The target is an HTH hxlR-type domain-containing protein: MDDTHYREAICPACGIIDRFGDKWSLRILFLLHQKGTLRFNELLRNTPNVSQKMLATALKKLEADKLVNRKLYPEIPPKVEYSLTSLGKSLMSPLDGIIQWALEHSDEILEHRQKTEKQKRV

The starting binder is a nanobody, numbered sequentially along its chain: QVQLVESGGGLVQPGGSLRLSCAASGRTDVFSDDLAMAWFRQAPGQGLEAVATISSSDDNIYYADSVKGRFTISRDNSKNTLYLQMNSLRAEDTAVYYCAAEEGWYSEEFYWGQGTLVTVSS

In silico complex, binder last:
Amino acid sequence: MDDTHYREAICPACGIIDRFGDKWSLRILFLLHQKGTLRFNELLRNTPNVSQKMLATALKKLEADKLVNRKLYPEIPPKVEYSLTSLGKSLMSPLDGIIQWALEHSDEILEHRQKTEKQKRV
Amino acid sequence: QVQLVESGGGLVQPGGSLRLSCAASGRTDVFSDDLAMAWFRQAPGQGLEAVATISSSDDNIYYADSVKGRFTISRDNSKNTLYLQMNSLRAEDTAVYYCAAEEGWYSEEFYWGQGTLVTVSS
Repeated sequence: MDDTHYREAICPACGIIDRFGDKWSLRILFLLHQKGTLRFNELLRNTPNVSQKMLATALKKLEADKLVNRKLYPEIPPKVEYSLTSLGKSLMSPLDGIIQWALEHSDEILEHRQKTEKQKRV
Repeated sequence: QVQLVESGGGLVQPGGSLRLSCAASGRTDVFSDDLAMAWFRQAPGQGLEAVATISSSDDNIYYADSVKGRFTISRDNSKNTLYLQMNSLRAEDTAVYYCAAEEGWYSEEFYWGQGTLVTVSS
């Protein structure tokens, strides 16, 4: 049994969560939630340290999973814009809960992480 | 380098039909990545007007009000071809028709074809 089949057997939702749970995908989701509709270069400017290729890869995944809508607007010149779908918007409340948990526990987690990293270096 | 080439234009009587095709030559991700494509037209002495757009398979199709119900945009990714089926043609549909396609997910730029003339006249 390969690693993919094993993961699906013990965590049915993991295949979904793994696709949006990376840092670039999460930042895109929050940015679109906050700002609504954005063009590619607006997303690029508002996502520090992302490359064009990483941004495009994340957007392709999010569109494929119906979390982000990619729409051509019939203007002159034409433009393509990104926004959250209804499904994407519905994901933002659970994600906010995770963010709030992280903020509540960040001092404890970071302090323990720092202690653990010092012990391994020594 | 990508070139878009339109074909299928010609002279047709009012009420007739034509099918325009747009083929991509050179290396392009337009069809394999379902990048946005569109048909635009320019009537003599007029500005450029969006006719129809497609940005993914079935979910994001737009038609100008003047052609809605008469024209159908479609594409066949296995043949690397975009189509415009034009039915119930009217004199005001007389124009040069241009195919446009996104250069890529990284770019807000579009490739443009050289156009094909459609003349609707008695």

All structures and binding effects described here are inferred by computation, not observed in experiments.

## Candidate 1: S55D, W105K, F110W

Together, S55D in CDR2 and W105K and F110W in CDR3 are expected to enhance affinity, and this candidate becomes the running best. Where Ser55 hydrogen-bonds to the backbone of target Arg70, Asp55 forms a salt bridge with its side chain. Trp105 lies against target Leu59, Lys60, Glu63, Arg70 and Tyr82, whereas the slimmer Lys105 pairs with Glu63 and hydrogen-bonds to Arg70 through its own backbone.

Binder Tyr106 now reaches target Leu59, Glu63 and Tyr82, which suggests that the tryptophan was in its way. Trp110 keeps the phenylalanine's contacts with target Leu72 and Pro78, while binder Ala36, Thr53 and Asn60 lose some contact. No one replacement can be given the credit.

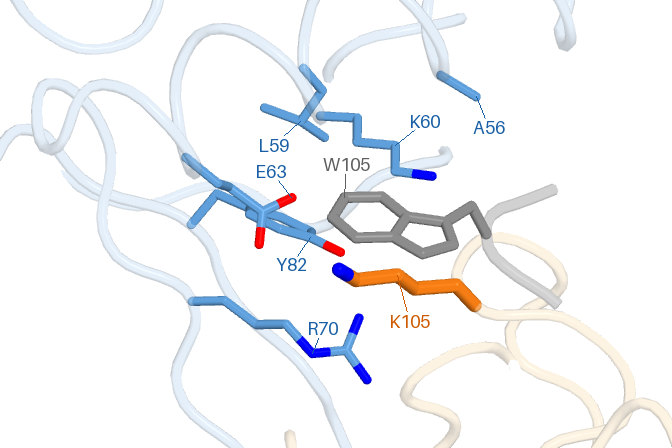
W105K beside target Leu59, Glu63, Arg70 and Tyr82, with the old side chain gray, the new one orange and target residues blue. These views use one predicted model apiece and draw its polar contacts as dashes; the text goes by what most predictions agree on, which may be fewer bonds.

## Candidate 2: E102Q, K105W, Y106F

With E102Q, K105W and Y106F, all in CDR3, the binder greatly underperforms the running best in silico, and the replacements are dropped. It cannot be placed reliably on the target, so only the old contacts offer clues. Glu102 and Lys105 lose the charges that pair with target Arg70 and Glu63, respectively, and Phe106 lacks the hydroxyl needed to hydrogen-bond to Glu63.

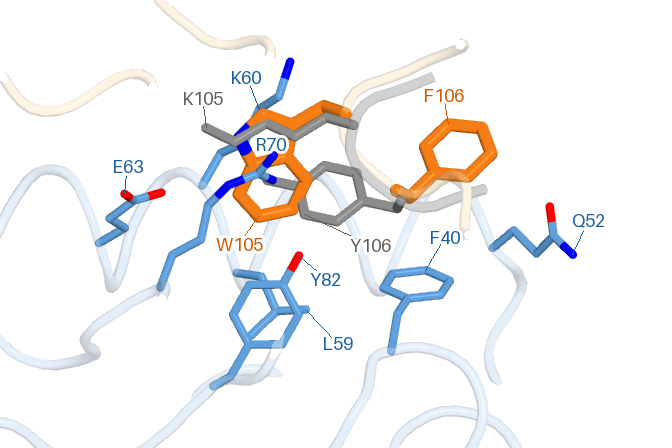
K105W and Y106F with target Phe40, Leu59, Glu63, Arg70 and Tyr82.

## Candidate 3: D55Y, Y62V, W110F

The combination of D55Y, Y62V and W110F is expected to hurt severely, leaving the running best unchanged. No dependable model of the complex emerges. Tyr55 cannot reproduce the aspartate's salt bridge with target Arg70, and smaller side chains at binder positions 62 and 110 may cover target Pro74, Leu72 and Pro78 less well.

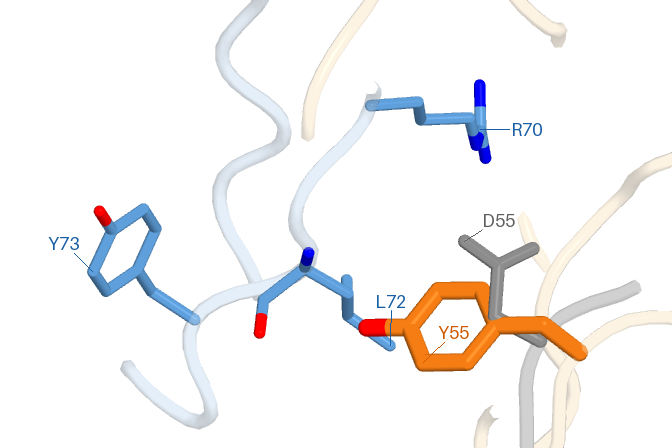
D55Y laid onto the earlier design's pose, near target Arg70, Leu72 and Tyr73.

## Candidate 4: T53W, D55V, Y106M

T53W, D55V and Y106M are expected to reduce affinity sharply and are not kept. The binding geometry is uncertain. In the running best, Tyr106 rests against target Phe40, Ala56, Leu59 and Tyr82 and hydrogen-bonds to Glu63; methionine is hydrophobic but has neither ring nor hydroxyl. Val55 gives up the charge facing target Arg70, and Trp53 may be too large for the threonine's place against target Leu72.

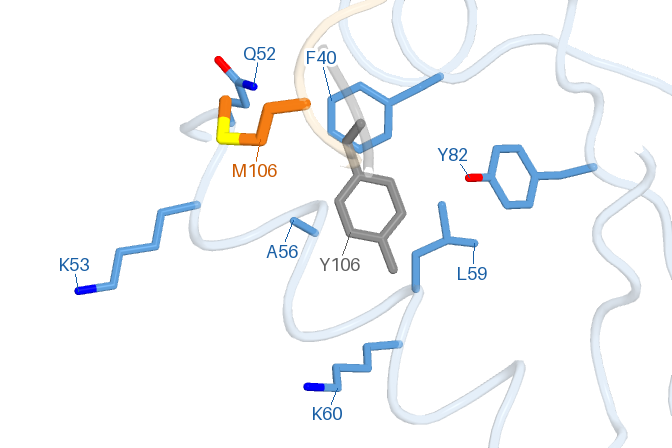
Y106M superimposed on the earlier design's pose, among target Phe40, Ala56, Leu59 and Tyr82.

## Candidate 5: K105W, E108Q

Pairing K105W with E108Q gives a candidate that underperforms by a wide margin in silico, so the running best stands. Its new contacts cannot be established. Besides removing the lysine that pairs with target Glu63, it neutralizes binder Glu108, which lies against target Arg39 and hydrogen-bonds to Asn41 and the backbone of target Phe40. A carboxylate probably suits this site better than an amide.

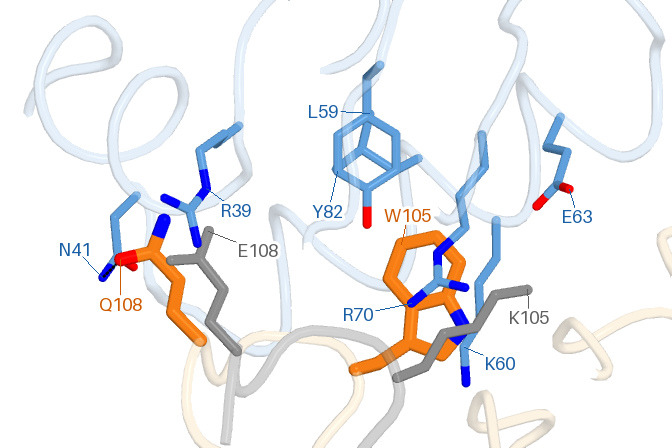
K105W and E108Q with target Arg39, Asn41, Glu63 and Arg70.

## Candidate 6: N60D, E102Q

N60D in CDR2 and E102Q in CDR3 are expected to help, and both enter the running best. Gln102 trades the salt bridge with target Arg70 for a hydrogen bond, a change perhaps tolerated because binder Asp55 already offers a countercharge. Asn60 has no stable partner, and Asp60 only grazes target Arg70, Lys71 and Leu72, although its negative charge may suit this basic stretch. Binder Ala36 also regains contact with target Leu72. E102Q appears in candidate 2 as well, a reminder that a group's outcome does not describe each member.

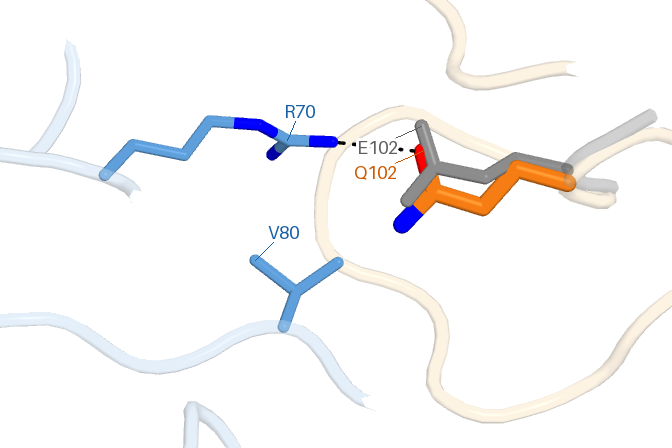
E102Q next to target Arg70 and Val80.

## Candidate 7: A36G, E108Q, W110F

Introducing A36G, E108Q and W110F is expected to reduce affinity greatly, and this set is discarded. The prediction does not settle on a binding mode. Gln108 cannot keep the salt bridge that Glu108 now makes with target Arg39, and Phe110 lacks the indole NH that probably supplies the hydrogen bond to the backbone of target Pro78. Gly36 loses the methyl group that touches target Leu72.

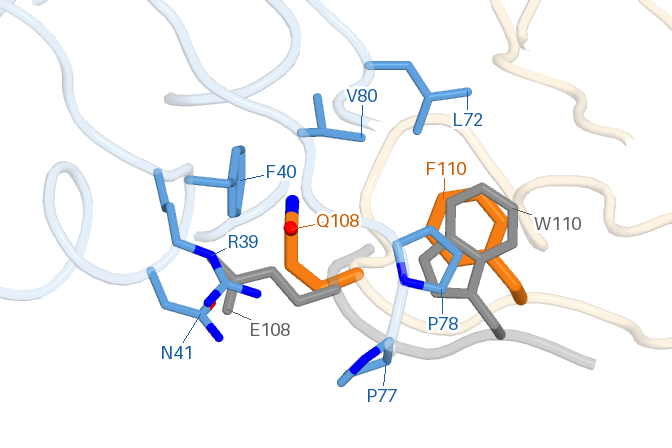
E108Q and W110F with target Arg39, Asn41, Leu72 and Pro78.

## Candidate 8: A36G, M37A, E109K

Carrying A36G and M37A in CDR1 and E109K in CDR3, this candidate outperforms the running best in silico and takes its place. Direct contacts explain little: Gly36 touches target Leu72 less than alanine does, Ala37 merely brushes it, and neither Met37 nor either residue at position 109 has a lasting target partner.

Elsewhere, binder Trp110 gains contact with target Pro77, while Lys105 stops packing against target Arg70 and sits near its like charge. The loops may be settling differently, but the source of the gain is unclear.

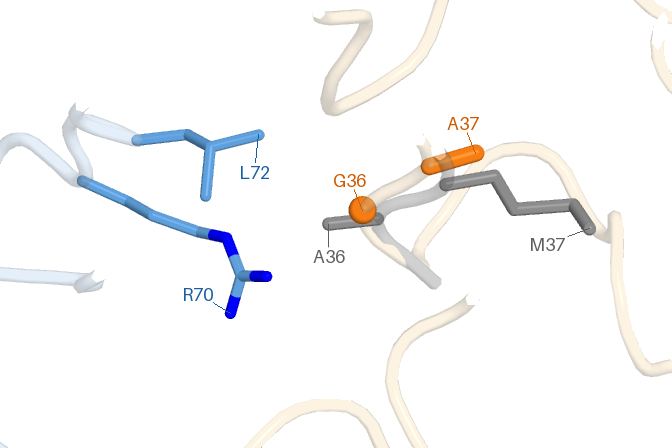
A36G and M37A near target Arg70 and Leu72.

## Candidate 9: S57G, K105W, W110F

S57G, K105W and W110F are expected to hurt substantially and are not adopted. Trp105 spreads across target Leu59, Lys60, Glu63, Arg70 and Tyr82 but forfeits the salt bridge with Glu63. Phe110 still touches target Pro78, yet loses the hydrogen bond to its backbone and the contacts with Leu72 and Pro77. Binder position 57 has no steady contact before or after. Broader packing at 105 and a new salt bridge from binder Asp34 to target Lys60 apparently fail to offset the losses.

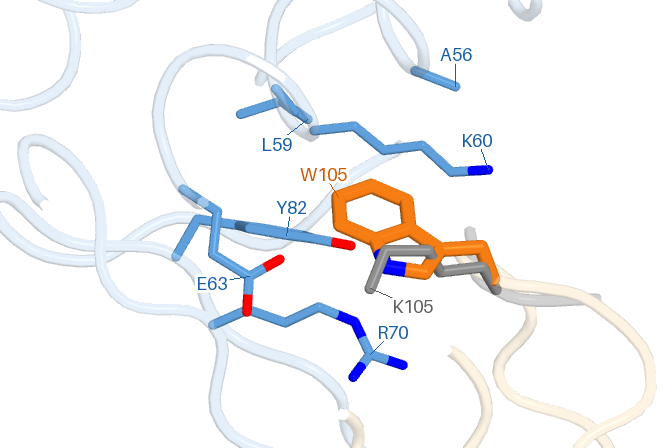
K105W among target Leu59, Lys60, Glu63, Arg70 and Tyr82.

## Candidate 10: A38R, Y62H, Y106E

A binder with A38R, Y62H and Y106E underperforms badly in silico, and the running best is retained. With no trustworthy complex to inspect, the reasons are tentative. Glu106 would bring a negative charge to a largely hydrophobic patch beside target Glu63. Arg38 adds bulk and charge where alanine just reaches target Pro78, and His62 offers target Pro74 a smaller, more polar ring.

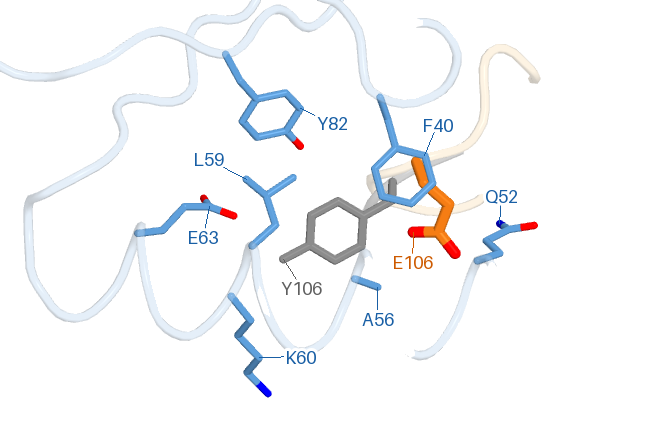
Y106E laid onto the earlier design's pose, with target Phe40, Leu59, Glu63 and Tyr82.

## Candidate 11: D55Y, K105Y

The replacements D55Y and K105Y are expected to reduce affinity steeply, so neither is carried forward. Tyr55 lies along target Arg70, Lys71 and Leu72, and Tyr105 against target Ala56, Leu59, Lys60, Arg70 and Tyr82. The former salt bridges to Arg70 and Glu63 disappear, as does the one now linking binder Asp60 to target Lys71 in the running best. Although binder Asp34 picks up target Lys60, aromatic packing seems a poor substitute for these charge pairs.

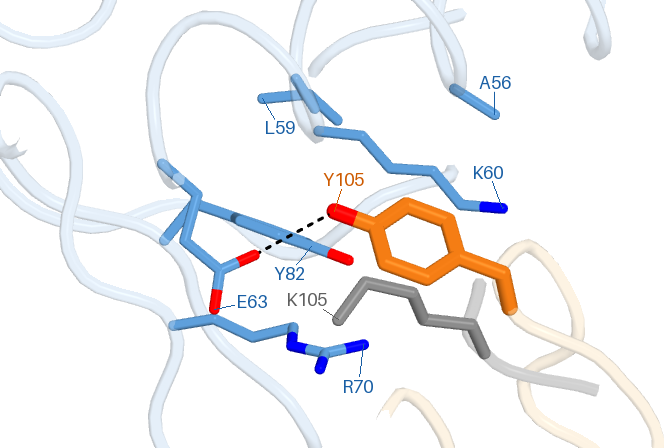
K105Y beside target Ala56, Leu59, Lys60, Glu63, Arg70 and Tyr82.

## Candidate 12: Y106W, W110Y

Exchanging aromatics through Y106W and W110Y is expected to hurt greatly, and the running best stays. The binder's placement is unresolved. Trp106 may be too broad for the patch around target Leu59 and has no hydroxyl for Glu63, while Tyr110 may be unable to mimic the tryptophan's hydrogen bond to the backbone of target Pro78. Aromatic character alone appears insufficient in at least one of these positions.

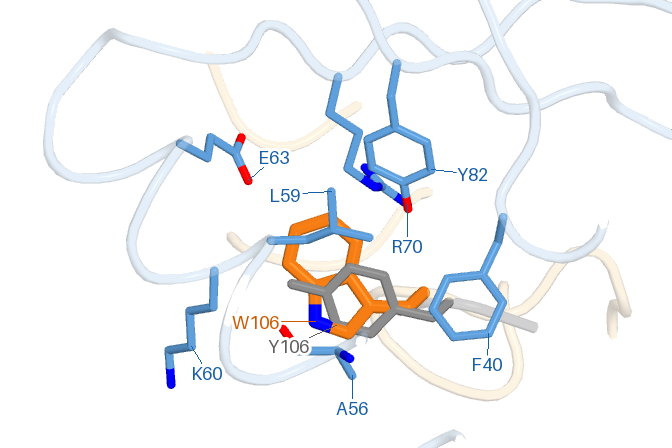
Y106W with target Phe40, Ala56, Leu59, Glu63 and Tyr82.

## Candidate 13: T53V, I54F

With T53V and I54F in CDR2, the candidate underperforms heavily in silico and is set aside. It yields no reliable geometry, and the old contacts do not readily explain so large an effect. Valine is close in size to Thr53, which touches target Leu72 and Pro74, and Ile54 scarcely meets Leu72. Losing the hydroxyl or adding the ring might distort the binder's own loop.

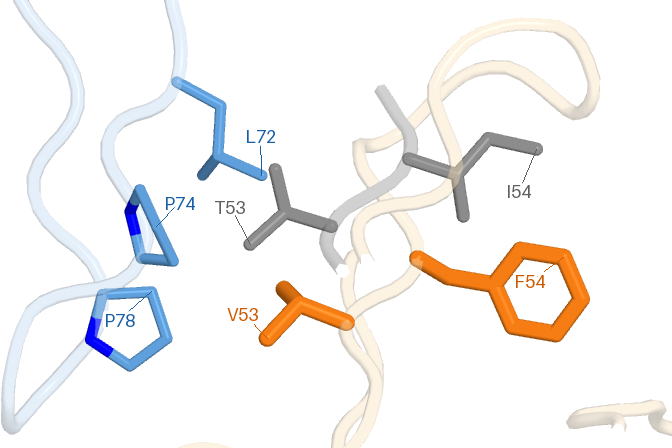
T53V and I54F near target Leu72, Pro74 and Pro78.

## Candidate 14: A37R, I54Y, D55Y

Taken together, A37R, I54Y and D55Y are expected to reduce affinity drastically, and the running best is unchanged. No convincing bound arrangement is found. Tyr55 removes the countercharge to target Arg70, while Arg37 could bring a repelling charge nearby. Binder Ala37 and Ile54 only skim target Leu72, so their larger replacements might also crowd the binder itself.

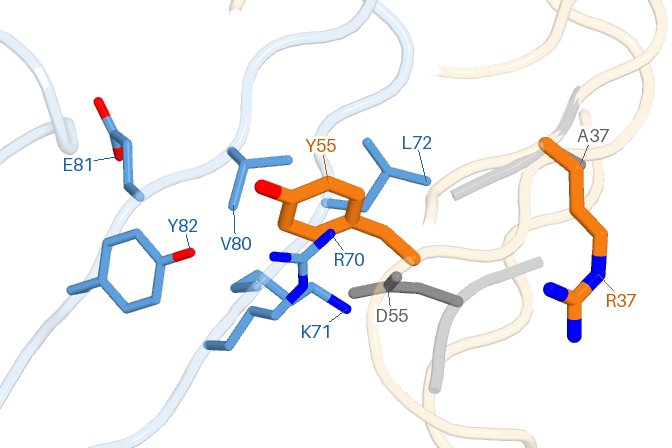
D55Y and A37R superimposed on the earlier design's pose, with target Arg70, Lys71, Leu72 and Val80.

## Candidate 15: K105Q, E108Y

K105Q and E108Y are expected to hurt severely and are left behind. The new contacts are uncertain, but neither neutral side chain can keep its predecessor's salt bridge, to target Glu63 and Arg39 respectively. Glutamine is slender and flexible like lysine, so bulk at 105 is an unlikely cause. Lost charge, or a poor fit of Tyr108 beside target Asn41, is more plausible.

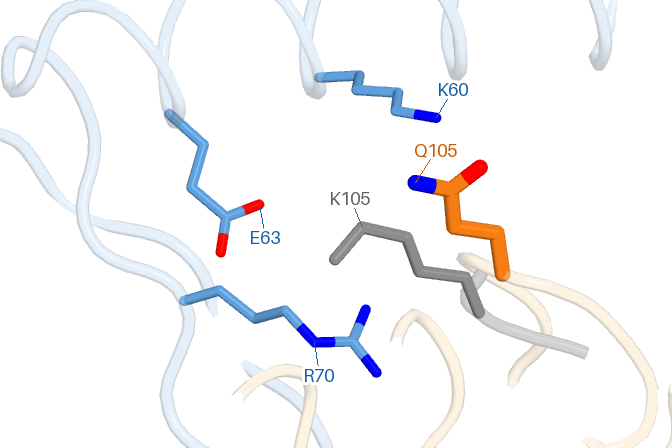
K105Q next to target Lys60, Glu63 and Arg70.

## Candidate 16: D34E, Q102W, Y106V

The candidate bearing D34E, Q102W and Y106V strongly underperforms in silico and does not displace the running best. Its position on the target is poorly defined. Val106 is probably too short to cover target Phe40, Ala56, Leu59 and Tyr82, and its side chain cannot hydrogen-bond to Glu63. Trp102 puts a large ring where glutamine hydrogen-bonds to target Arg70, and Glu34 lengthens a side chain that hardly touches that arginine.

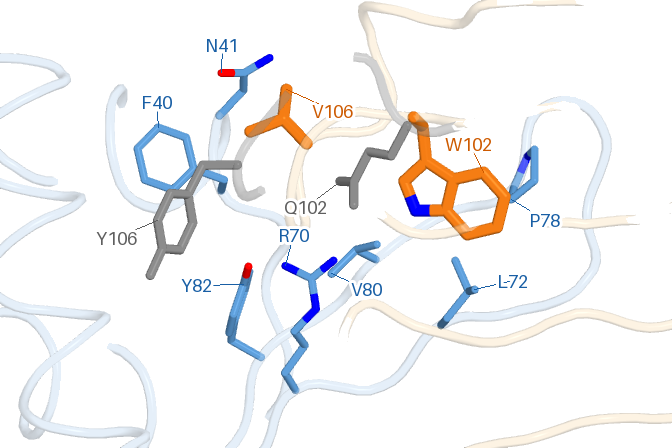
Y106V and Q102W laid onto the earlier design's pose, with target Phe40, Arg70, Leu72 and Tyr82.

## What the predictions favor

The overall best is candidate 8, carrying A36G, M37A, S55D, N60D, E102Q, W105K, E109K and F110W: QVQLVESGGGLVQPGGSLRLSCAASGRTDVFSDDLGAAWFRQAPGQGLEAVATIDSSDDDIYYADSVKGRFTISRDNSKNTLYLQMNSLRAEDTAVYYCAAQEGKYSEKWYWGQGTLVTVSS

It far outperforms the starting design in silico, and its interface is predicted with moderate confidence.

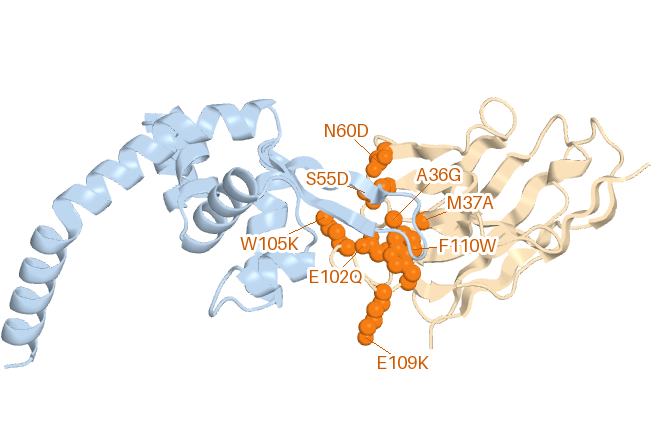
The whole final complex, with the target pale blue, the binder pale orange and side chains that differ from the start as orange spheres.

Because replacements always come in groups, each positional preference is an inference. The predictions favor matched charges: binder Asp55 and Asp60 facing target Arg70 and Lys71, Lys105 facing target Glu63, and Glu108 beside target Arg39 and Asn41. At binder position 102, a neutral hydrogen-bonding side chain appears sufficient.

They also favor particular aromatics. Binder Tyr106 covers the hydrophobic patch around target Leu59 while hydrogen-bonding to Glu63, and Trp110 covers target Leu72, Pro77 and Pro78 while bonding to the backbone. Binder Phe40, Leu48, Ala50, Thr53, Tyr62 and Trp112 complete the packing around the target's proline-rich loop, from Pro74 to Pro78.

The predictions disfavor trading the charges at binder positions 55, 105 and 108 for neutral or aromatic groups, replacing Tyr106 or Trp110 even with other aromatics, and adding large side chains at 37, 38, 53, 54 or 102.